# Tuning a nanobody against an Enterococcus DUF465 domain-containing protein

The starting design was a 115-residue nanobody seated against a helical surface of a DUF465 domain-containing protein from Enterococcus. Every structure and binding effect here, however plausible, was computed rather than measured.

Target sequence: MNKECLSKQELMKQLGQFTPAEKKEIREYLQRKNPLLFRKFERMKHDLYRLESRRVQCEIENNEKELGLLNDKILLKKEDFLELLLAIRKKRG

Starting nanobody: QLQLVESGGGLVQAGGSMRLSCAASRNIEYYRMGWHRQAPGKQRELVAKIGLASASYADSVKGRFTISRDNTKNTVYLQMNSLKVEDTAVYYCAASDIFIQSEYWGQGTQVTVSS

A model of the two together, with the target as the first chain:
């Protein structure tokens, strides 16, 4: 199956368009309007944090094999997170 | 267990248009949806995908094909314009939940483009 992800560069560009202020607004909107989606949103953020923390540890340990697998997993999760942020932005108007 | 059923395929002359539909058995709001195709003797390839807010296309179909979704009808569409003989294939609808790794496929619909 062909790779379906955005390039890393394009993904980071689009994620960077969300300022800290906008991310806070999105979080507050979800907390008020859709508590179940808010929980899924927060879980996705925590999953990313855990993956990023493990990646830093793999870099310290020079564990190149696991680092490669983690980088791929992180890119896929970031793409999912971007899609969710874009959808919420659209709903807010 | 999400079920997907494609429809709208058939025979069409080169230069013509055709619209495929993919009906889902449940709500698809938080699913990535896509169309793939497989020509005889070739590997299945991605044609178009649509996430929650964005769409992307294979280079070979950009400008000619449009993917869209109607979440109220649990349906995804592929509008195919300026069809070429090279577009002849079985077209498959695919879906994946954005929160959980998953992959669901329809049984396919044949599209045949004659010259």
């Amino acid at each position: 199956m062909n790779k379906e992800c955005l390039s890393k560069q394009e993904l980071m560009k689009q994620l960077g368009q969300f300022t800290p202020a906008e991310k806070k607004e999105i979080r507050e909107y979800l907390q008020r309007k859709n508590p179940l989606l808010f929980r899924k949103f927060e879980r996705m953020k925590h999953d990313l944090y855990r993956l990023e923390s493990r990646r830093v540890q793999c870099e310290i340990e020079n564990n190149e094999k696991e680092l490669g697998l983690l980088n791929d997993k992180i890119l896929l999760k970031k793409e999912d997170f971007l899609e969710l942020l874009l959808a919420i932005r659209k709903k807010r108007g | 267990q999400l079920q997907l059923v494609e429809s709208g395929g058939g025979l069409v002359q080169a230069g013509g248009s055709m619209r495929l539909s993919c009906a889902a058995s449940r709500n698809i709001e938080y699913y990535r949806m896509g169309w793939h195709r497989q020509a005889p003797g070739k590997q299945r390839e991605l044609v178009a995908k649509i996430g929650l807010a964005s769409a992307s296309y294979a280079d070979s179909v950009k400008g000619r094909f449009t993917i869209s979704r109607d979440n109220t009808k649990n349906t995804v569409y592929l509008q195919m314009n300026s069809l070429k003989v090279e577009d002849t294939a079985v077209y498959y609808c695919a879906a994946s939940d954005i929160f959980i790794q998953s992959e669901y496929w329809g049984q396919g619909t044949q599209v045949t483009v004659s010259s």

Residues are numbered sequentially along each chain, not by an antibody scheme. In the binder's CDR1, E29 formed a salt bridge with target K91, Y30 hydrogen-bonded to that lysine and leaned on target L37, and R32 paired with target D80. In CDR2, L52, A53 and S54 all hydrogen-bonded to target E83, the first two through the backbone, while L52 covered target L84 and A87 and A53 touched target L86.

In CDR3, I98 rested on target L84, and F99 lay among target L37, K40, M44 and L84. Binder L46 and K49 also reached E4, near the target's N terminus. Each mutant was built on and compared with the best design so far, called the template.

## 1. F99Y

Here F99Y lowered predicted binding, and the starting design remained the template. The phenylalanine had occupied a largely nonpolar patch made by target L37, M44, L84 and the side chain of K40. With tyrosine, the nanobody could not be placed reliably. The added hydroxyl may have been costly to bury there.

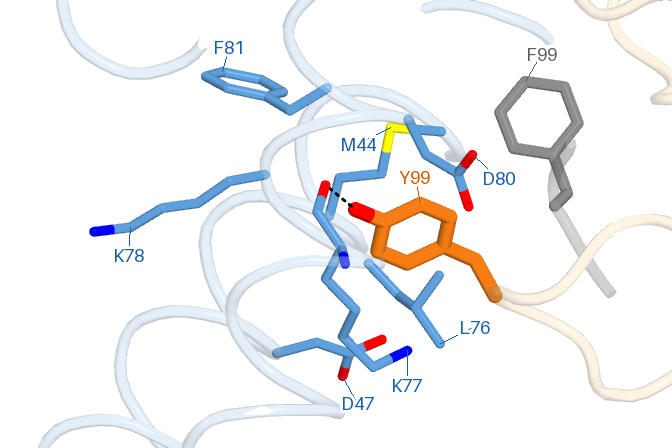
F99Y with target M44, D47, L76, K77, K78, D80 and F81, showing the old side chain in gray, the new one in orange and target residues in blue. These views use one predicted model apiece and draw its polar contacts as dashes; the text counts only contacts that most of the models share.

## 2. F99I

F99I was evaluated for its effect on binding, and the prediction was unfavorable. No dependable pose emerged, and F99 stayed. Isoleucine is hydrophobic too, but it is shorter and branched near the backbone, so it probably could not span target L37, K40, M44 and L84 as the flat ring had.

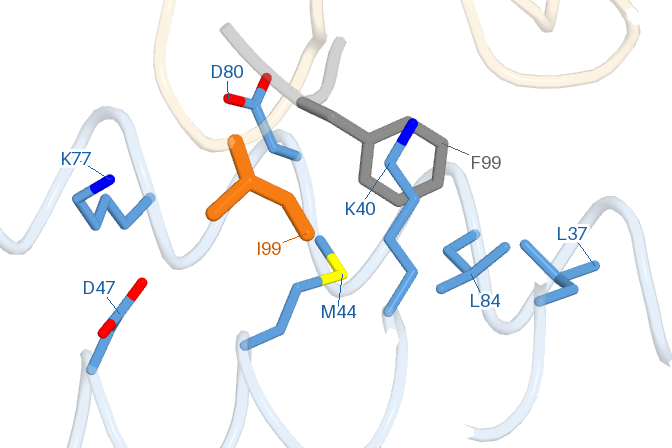
F99I with target L37, K40, M44, D47, K77, D80 and L84.

## 3. Q101D

Per the model, binding after Q101D moved upward relative to the template. This CDR3 glutamine had lacked a steady partner, whereas the aspartate formed a salt bridge with target K73. A carboxylate plausibly suited this lysine-rich stretch of helix. Binder S54 also gained a backbone hydrogen bond to target E83, and the mutant became the template.

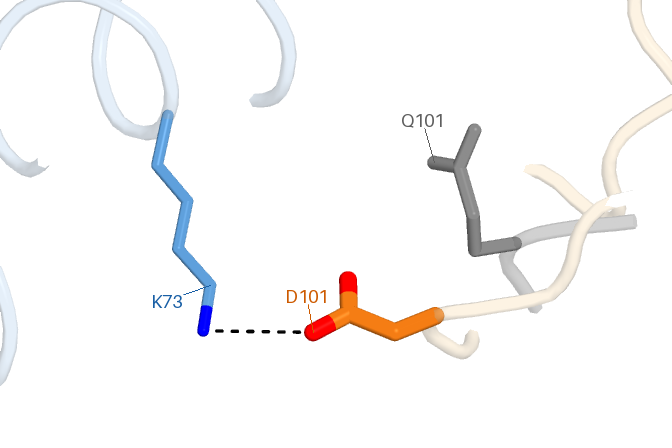
Q101D beside target K73.

## 4. G34F

Checked in silico, G34F looked like a downgrade and was dropped. Neither residue at this position, at the end of CDR1, made a lasting contact with the target, so the contacts did not explain the loss. A ring in place of glycine may have crowded the nanobody's own side chains.

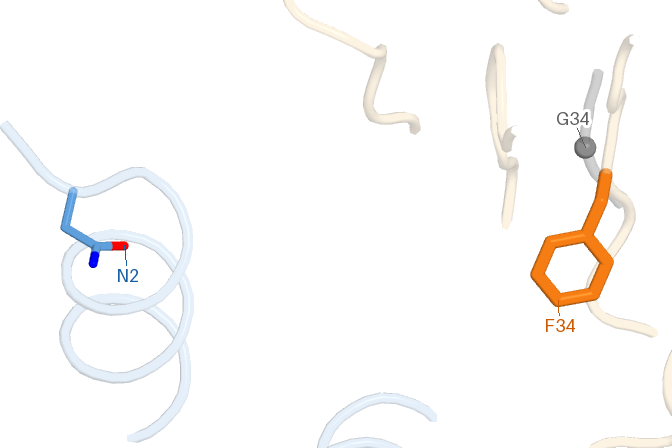
G34F with target N2.

## 5. I100T

The model suggested that I100T enhanced recognition of the target. Neither side chain engaged the target steadily, but the pose shifted and the CDR3 neighbors found target K77, I98 through a backbone hydrogen bond and D101 through a salt bridge. Packing was lost between binder L46 and target E4, and between binder I98 and target M44. The benefit seemed indirect, perhaps from a better-seated loop, and I100T joined Q101D in the template.

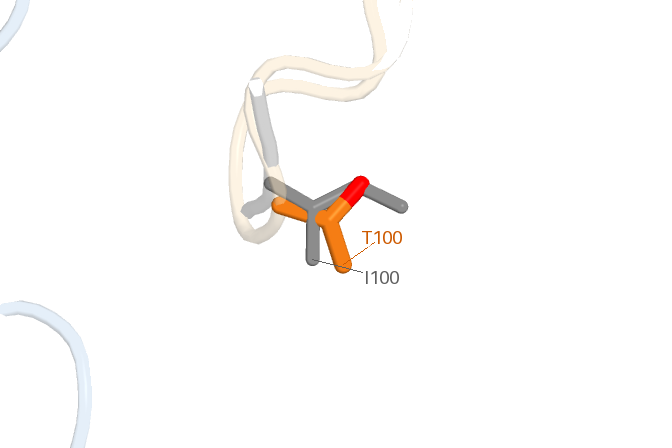
I100T, with no target residue near enough to draw.

## 6. R32H

After R32H, the predicted affinity was far lower, and the template was kept. The CDR1 arginine had lain against target L76 and formed a salt bridge with target D80, while the mutant gave no trustworthy pose. Histidine is shorter and mostly neutral, so it presumably supplied neither the reach nor the charge.

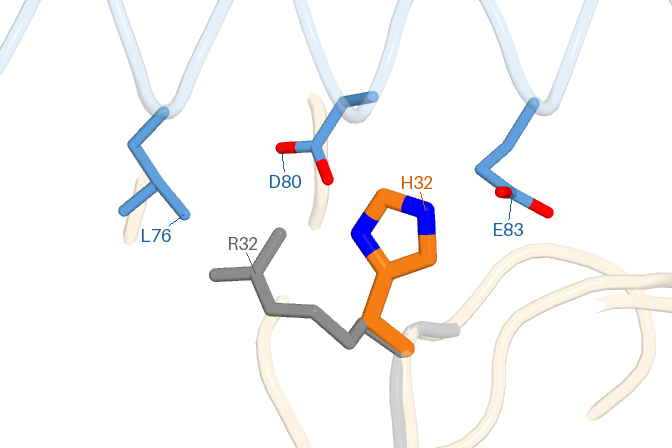
R32H laid onto the template's pose, with target L76, D80 and E83.

## 7. A58I

Here A58I kept predicted binding about steady and was not carried forward. Neither alanine nor isoleucine held a contact with the target from this far end of CDR2, so the extra hydrophobic surface apparently had little to cover.

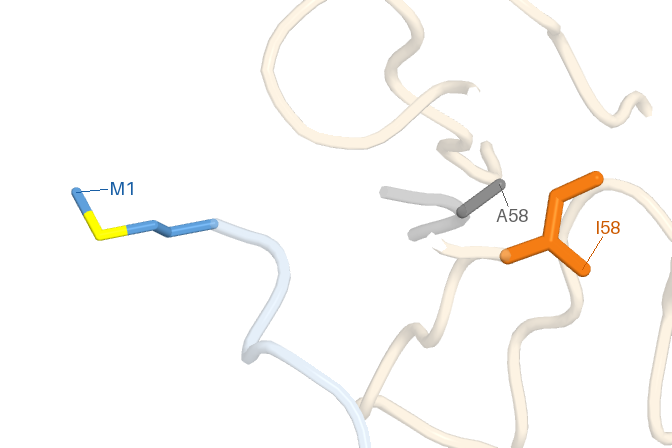
A58I with target M1.

## 8. Y30H

When Y30H was evaluated, the computed call was strongly unfavorable. The CDR1 tyrosine had packed against target L37 and L84 and hydrogen-bonded to target K91, but histidine kept only L37. The pose also shifted, and binder R32 came off target L76. The smaller ring was probably too short to serve both the leucines and the lysine, and Y30 was retained.

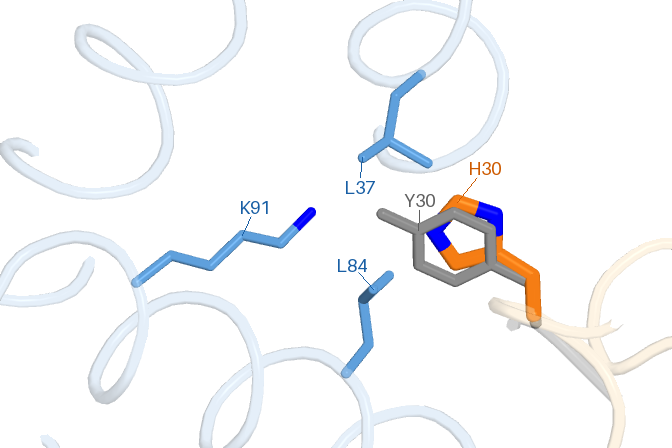
Y30H with target L37, L84 and K91.

## 9. R32N

Per the model, binding after R32N moved sharply downward from the template, which stayed as it was. Where arginine had engaged target L76 and D80, asparagine yielded no convincing complex. Like histidine, it can donate hydrogen bonds, which suggested that polarity was not enough without a long, positively charged side chain.

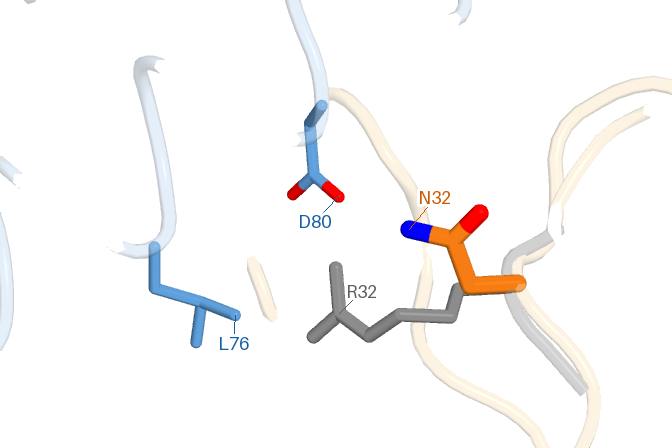
R32N laid onto the template's pose, with target L76 and D80.

## 10. A53V

Checked in silico, A53V looked like a major upgrade. In the template, this CDR2 alanine no longer touched target L86 steadily and offered only its backbone hydrogen bond to target E83. Valine kept that bond and packed against target L86 and A87, its two extra methyl groups apparently filling space along the helix. Binder I98 also regained target M44. The template now carried A53V/I100T/Q101D.

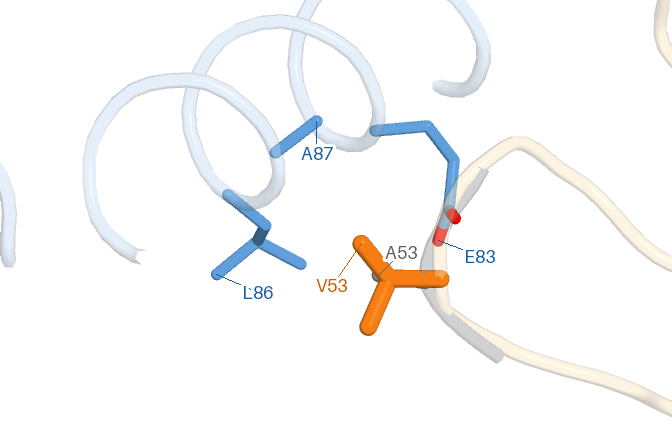
A53V with target E83, L86 and A87.

## 11. Y31H

The model suggested that Y31H had little effect on recognition, and it was not adopted. Although flanked by binder Y30 and R32, this position made no stable target contact with either ring. The same substitution had been very costly one residue earlier, probably because that tyrosine had partners to lose.

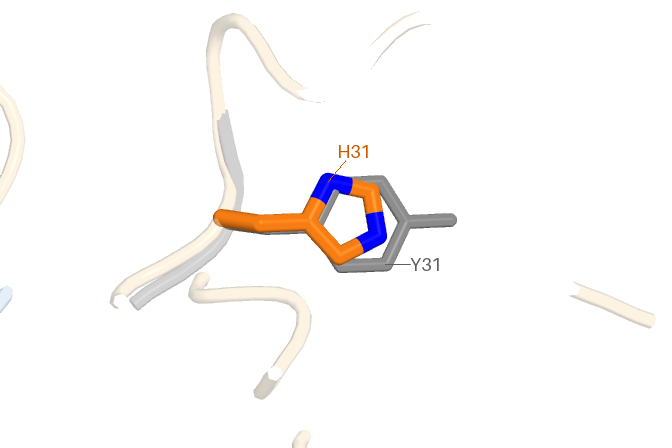
Y31H, with no target residue within drawing distance.

## 12. G51R

After G51R, the computed affinity was lower. The CDR2 glycine had only grazed target E83, whereas arginine packed against it and formed salt bridges with both target D80 and E83, but in a different pose. In the template, binder R32 and residues 52 to 54 already served those acids, so the new pairs may have come at the expense of a better arrangement. Glycine stayed.

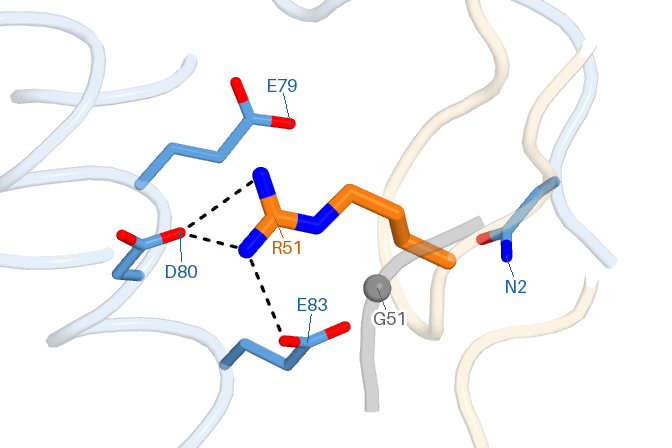
G51R with target N2, E79, D80 and E83.

## 13. S54E

Here S54E lowered predicted binding severely and was discarded. Serine had held target E83 through both backbone and side-chain hydrogen bonds, and the mutant had no well-defined placement. Glutamate removed the hydroxyl donor and would have set a larger, negative group beside the target's carboxylate, a likely source of repulsion.

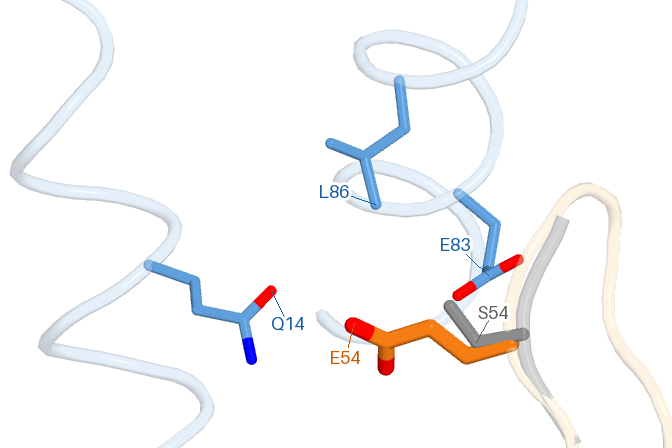
S54E laid onto the template's pose, with target Q14, E83 and L86.

## 14. L52N

L52N was evaluated, and the predicted effect on binding was strongly unfavorable. Asparagine preserved the backbone hydrogen bond to target E83 but lost the leucine's packing against target E83, L84 and A87, and the nanobody sat differently. The two side chains are similar in size, which pointed to nonpolar character as the missing property. The template kept L52.

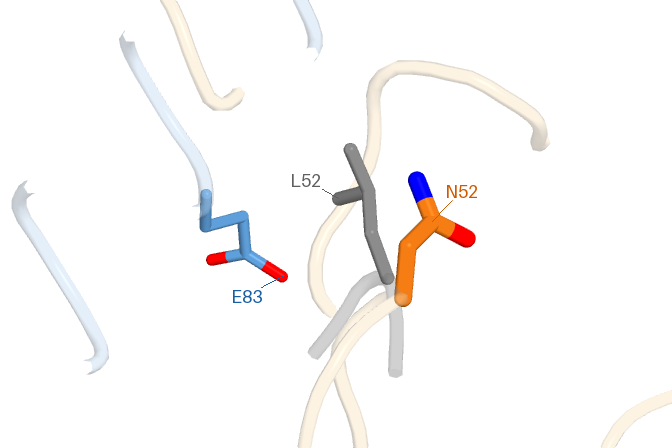
L52N with target E83, the old binder laid onto the new pose.

## 15. S102D

Per the model, binding after S102D moved neither up nor down appreciably, and the template was unchanged. Neither residue found a steady partner on the target. Set beside Q101D, this suggested that an acid in CDR3 helped when it could reach a lysine, and that negative charge alone added little.

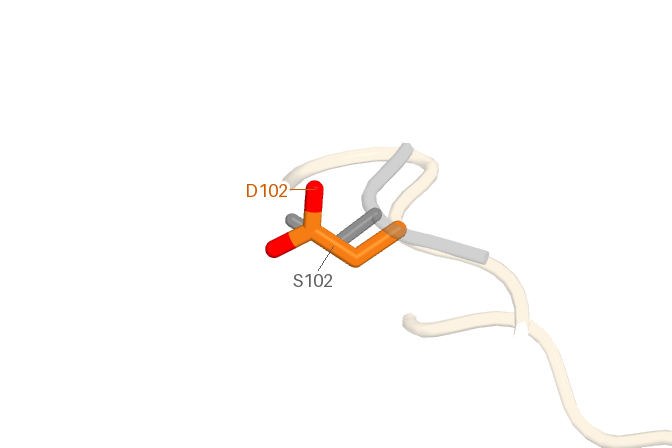
S102D, with no target residue close enough to show.

## 16. F99N

Checked in silico, F99N looked like a severe downgrade and was set aside. Phenylalanine had covered target L37, K40, M44 and L84 and by now also made a backbone hydrogen bond to target K77. Asparagine gave no reliable pose. Being small and polar, it probably lacked both the shape and the hydrophobicity that tyrosine and isoleucine had each partly preserved.

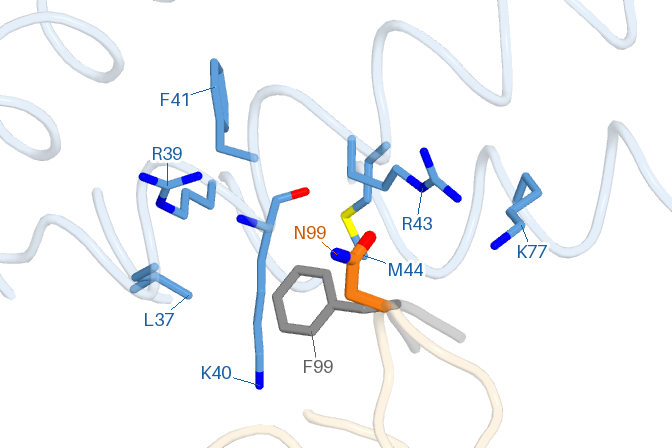
F99N with target L37, R39, K40, F41, R43, M44 and K77.

## 17. A55I

The model suggested that A55I greatly hindered recognition, and it was not kept. Alanine had made no persistent contact, and isoleucine merely brushed target K3 and C5. Meanwhile the pose shifted, binder R32 lost its packing against target L76, and binder S54 lost its backbone hydrogen bond to target E83. The added bulk may have levered the nanobody away from more useful contacts.

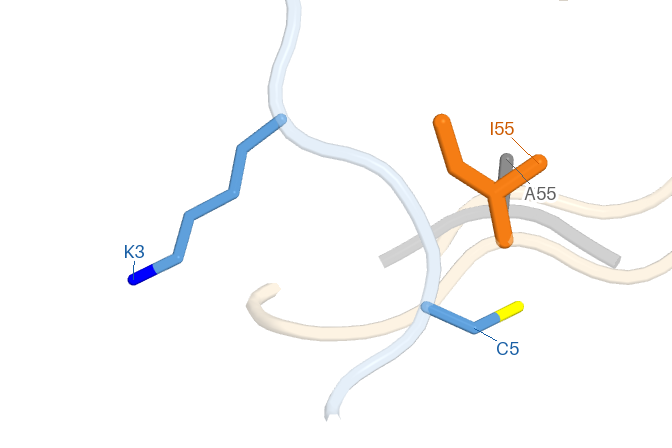
A55I with target K3 and C5, the old binder laid onto the new pose.

## The final design

The best design was A53V/I100T/Q101D, which was predicted to bind far better than the start and had a confidently modelled interface. In it, binder D101 paired with target K77, though close to the like charge of target D80, and binder K49 paired with target E79.

Final nanobody: QLQLVESGGGLVQAGGSMRLSCAASRNIEYYRMGWHRQAPGKQRELVAKIGLVSASYADSVKGRFTISRDNTKNTVYLQMNSLKVEDTAVYYCAASDIFTDSEYWGQGTQVTVSS

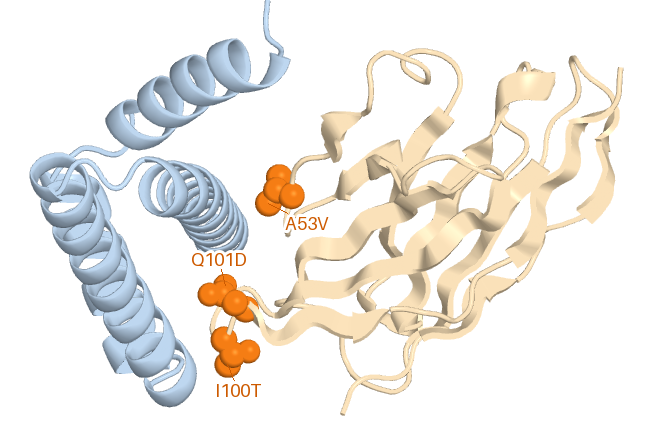
The whole final complex, with the target in pale blue, the binder in pale orange and the side chains that differ from the start as orange spheres.

## What this target wants from a binder

The predictions favored closely fitted nonpolar side chains against the target's helices. Binder F99 covered target L37, K40, M44 and L84 with I98 beside it, binder L52 covered target L84 and A87, and valine at 53 reached target L86 and A87. Tyrosine at 30 linked the nonpolar patch to target K91.

Around that core, they favored specific polar partners: a long, positive arginine at binder position 32 for target D80, an aspartate at 101 for target K73 or K77, and the backbone of 52 to 54 plus the serine hydroxyl for target E83. Threonine was preferred to isoleucine at 100, apparently for its effect on the neighboring residues.

The predictions argued against shorter or more polar replacements at binder positions 30, 52 and 99, shorter and neutral ones at 32, an acid at 54, and bulky residues at 34, 51 and 55. The substitutions tried at 31, 58 and 102 made little difference. Even new salt bridges, as at 51, did not pay when they came with a different pose, and the favored mutations added contacts while keeping the grip on target D80, E83 and the nonpolar patch.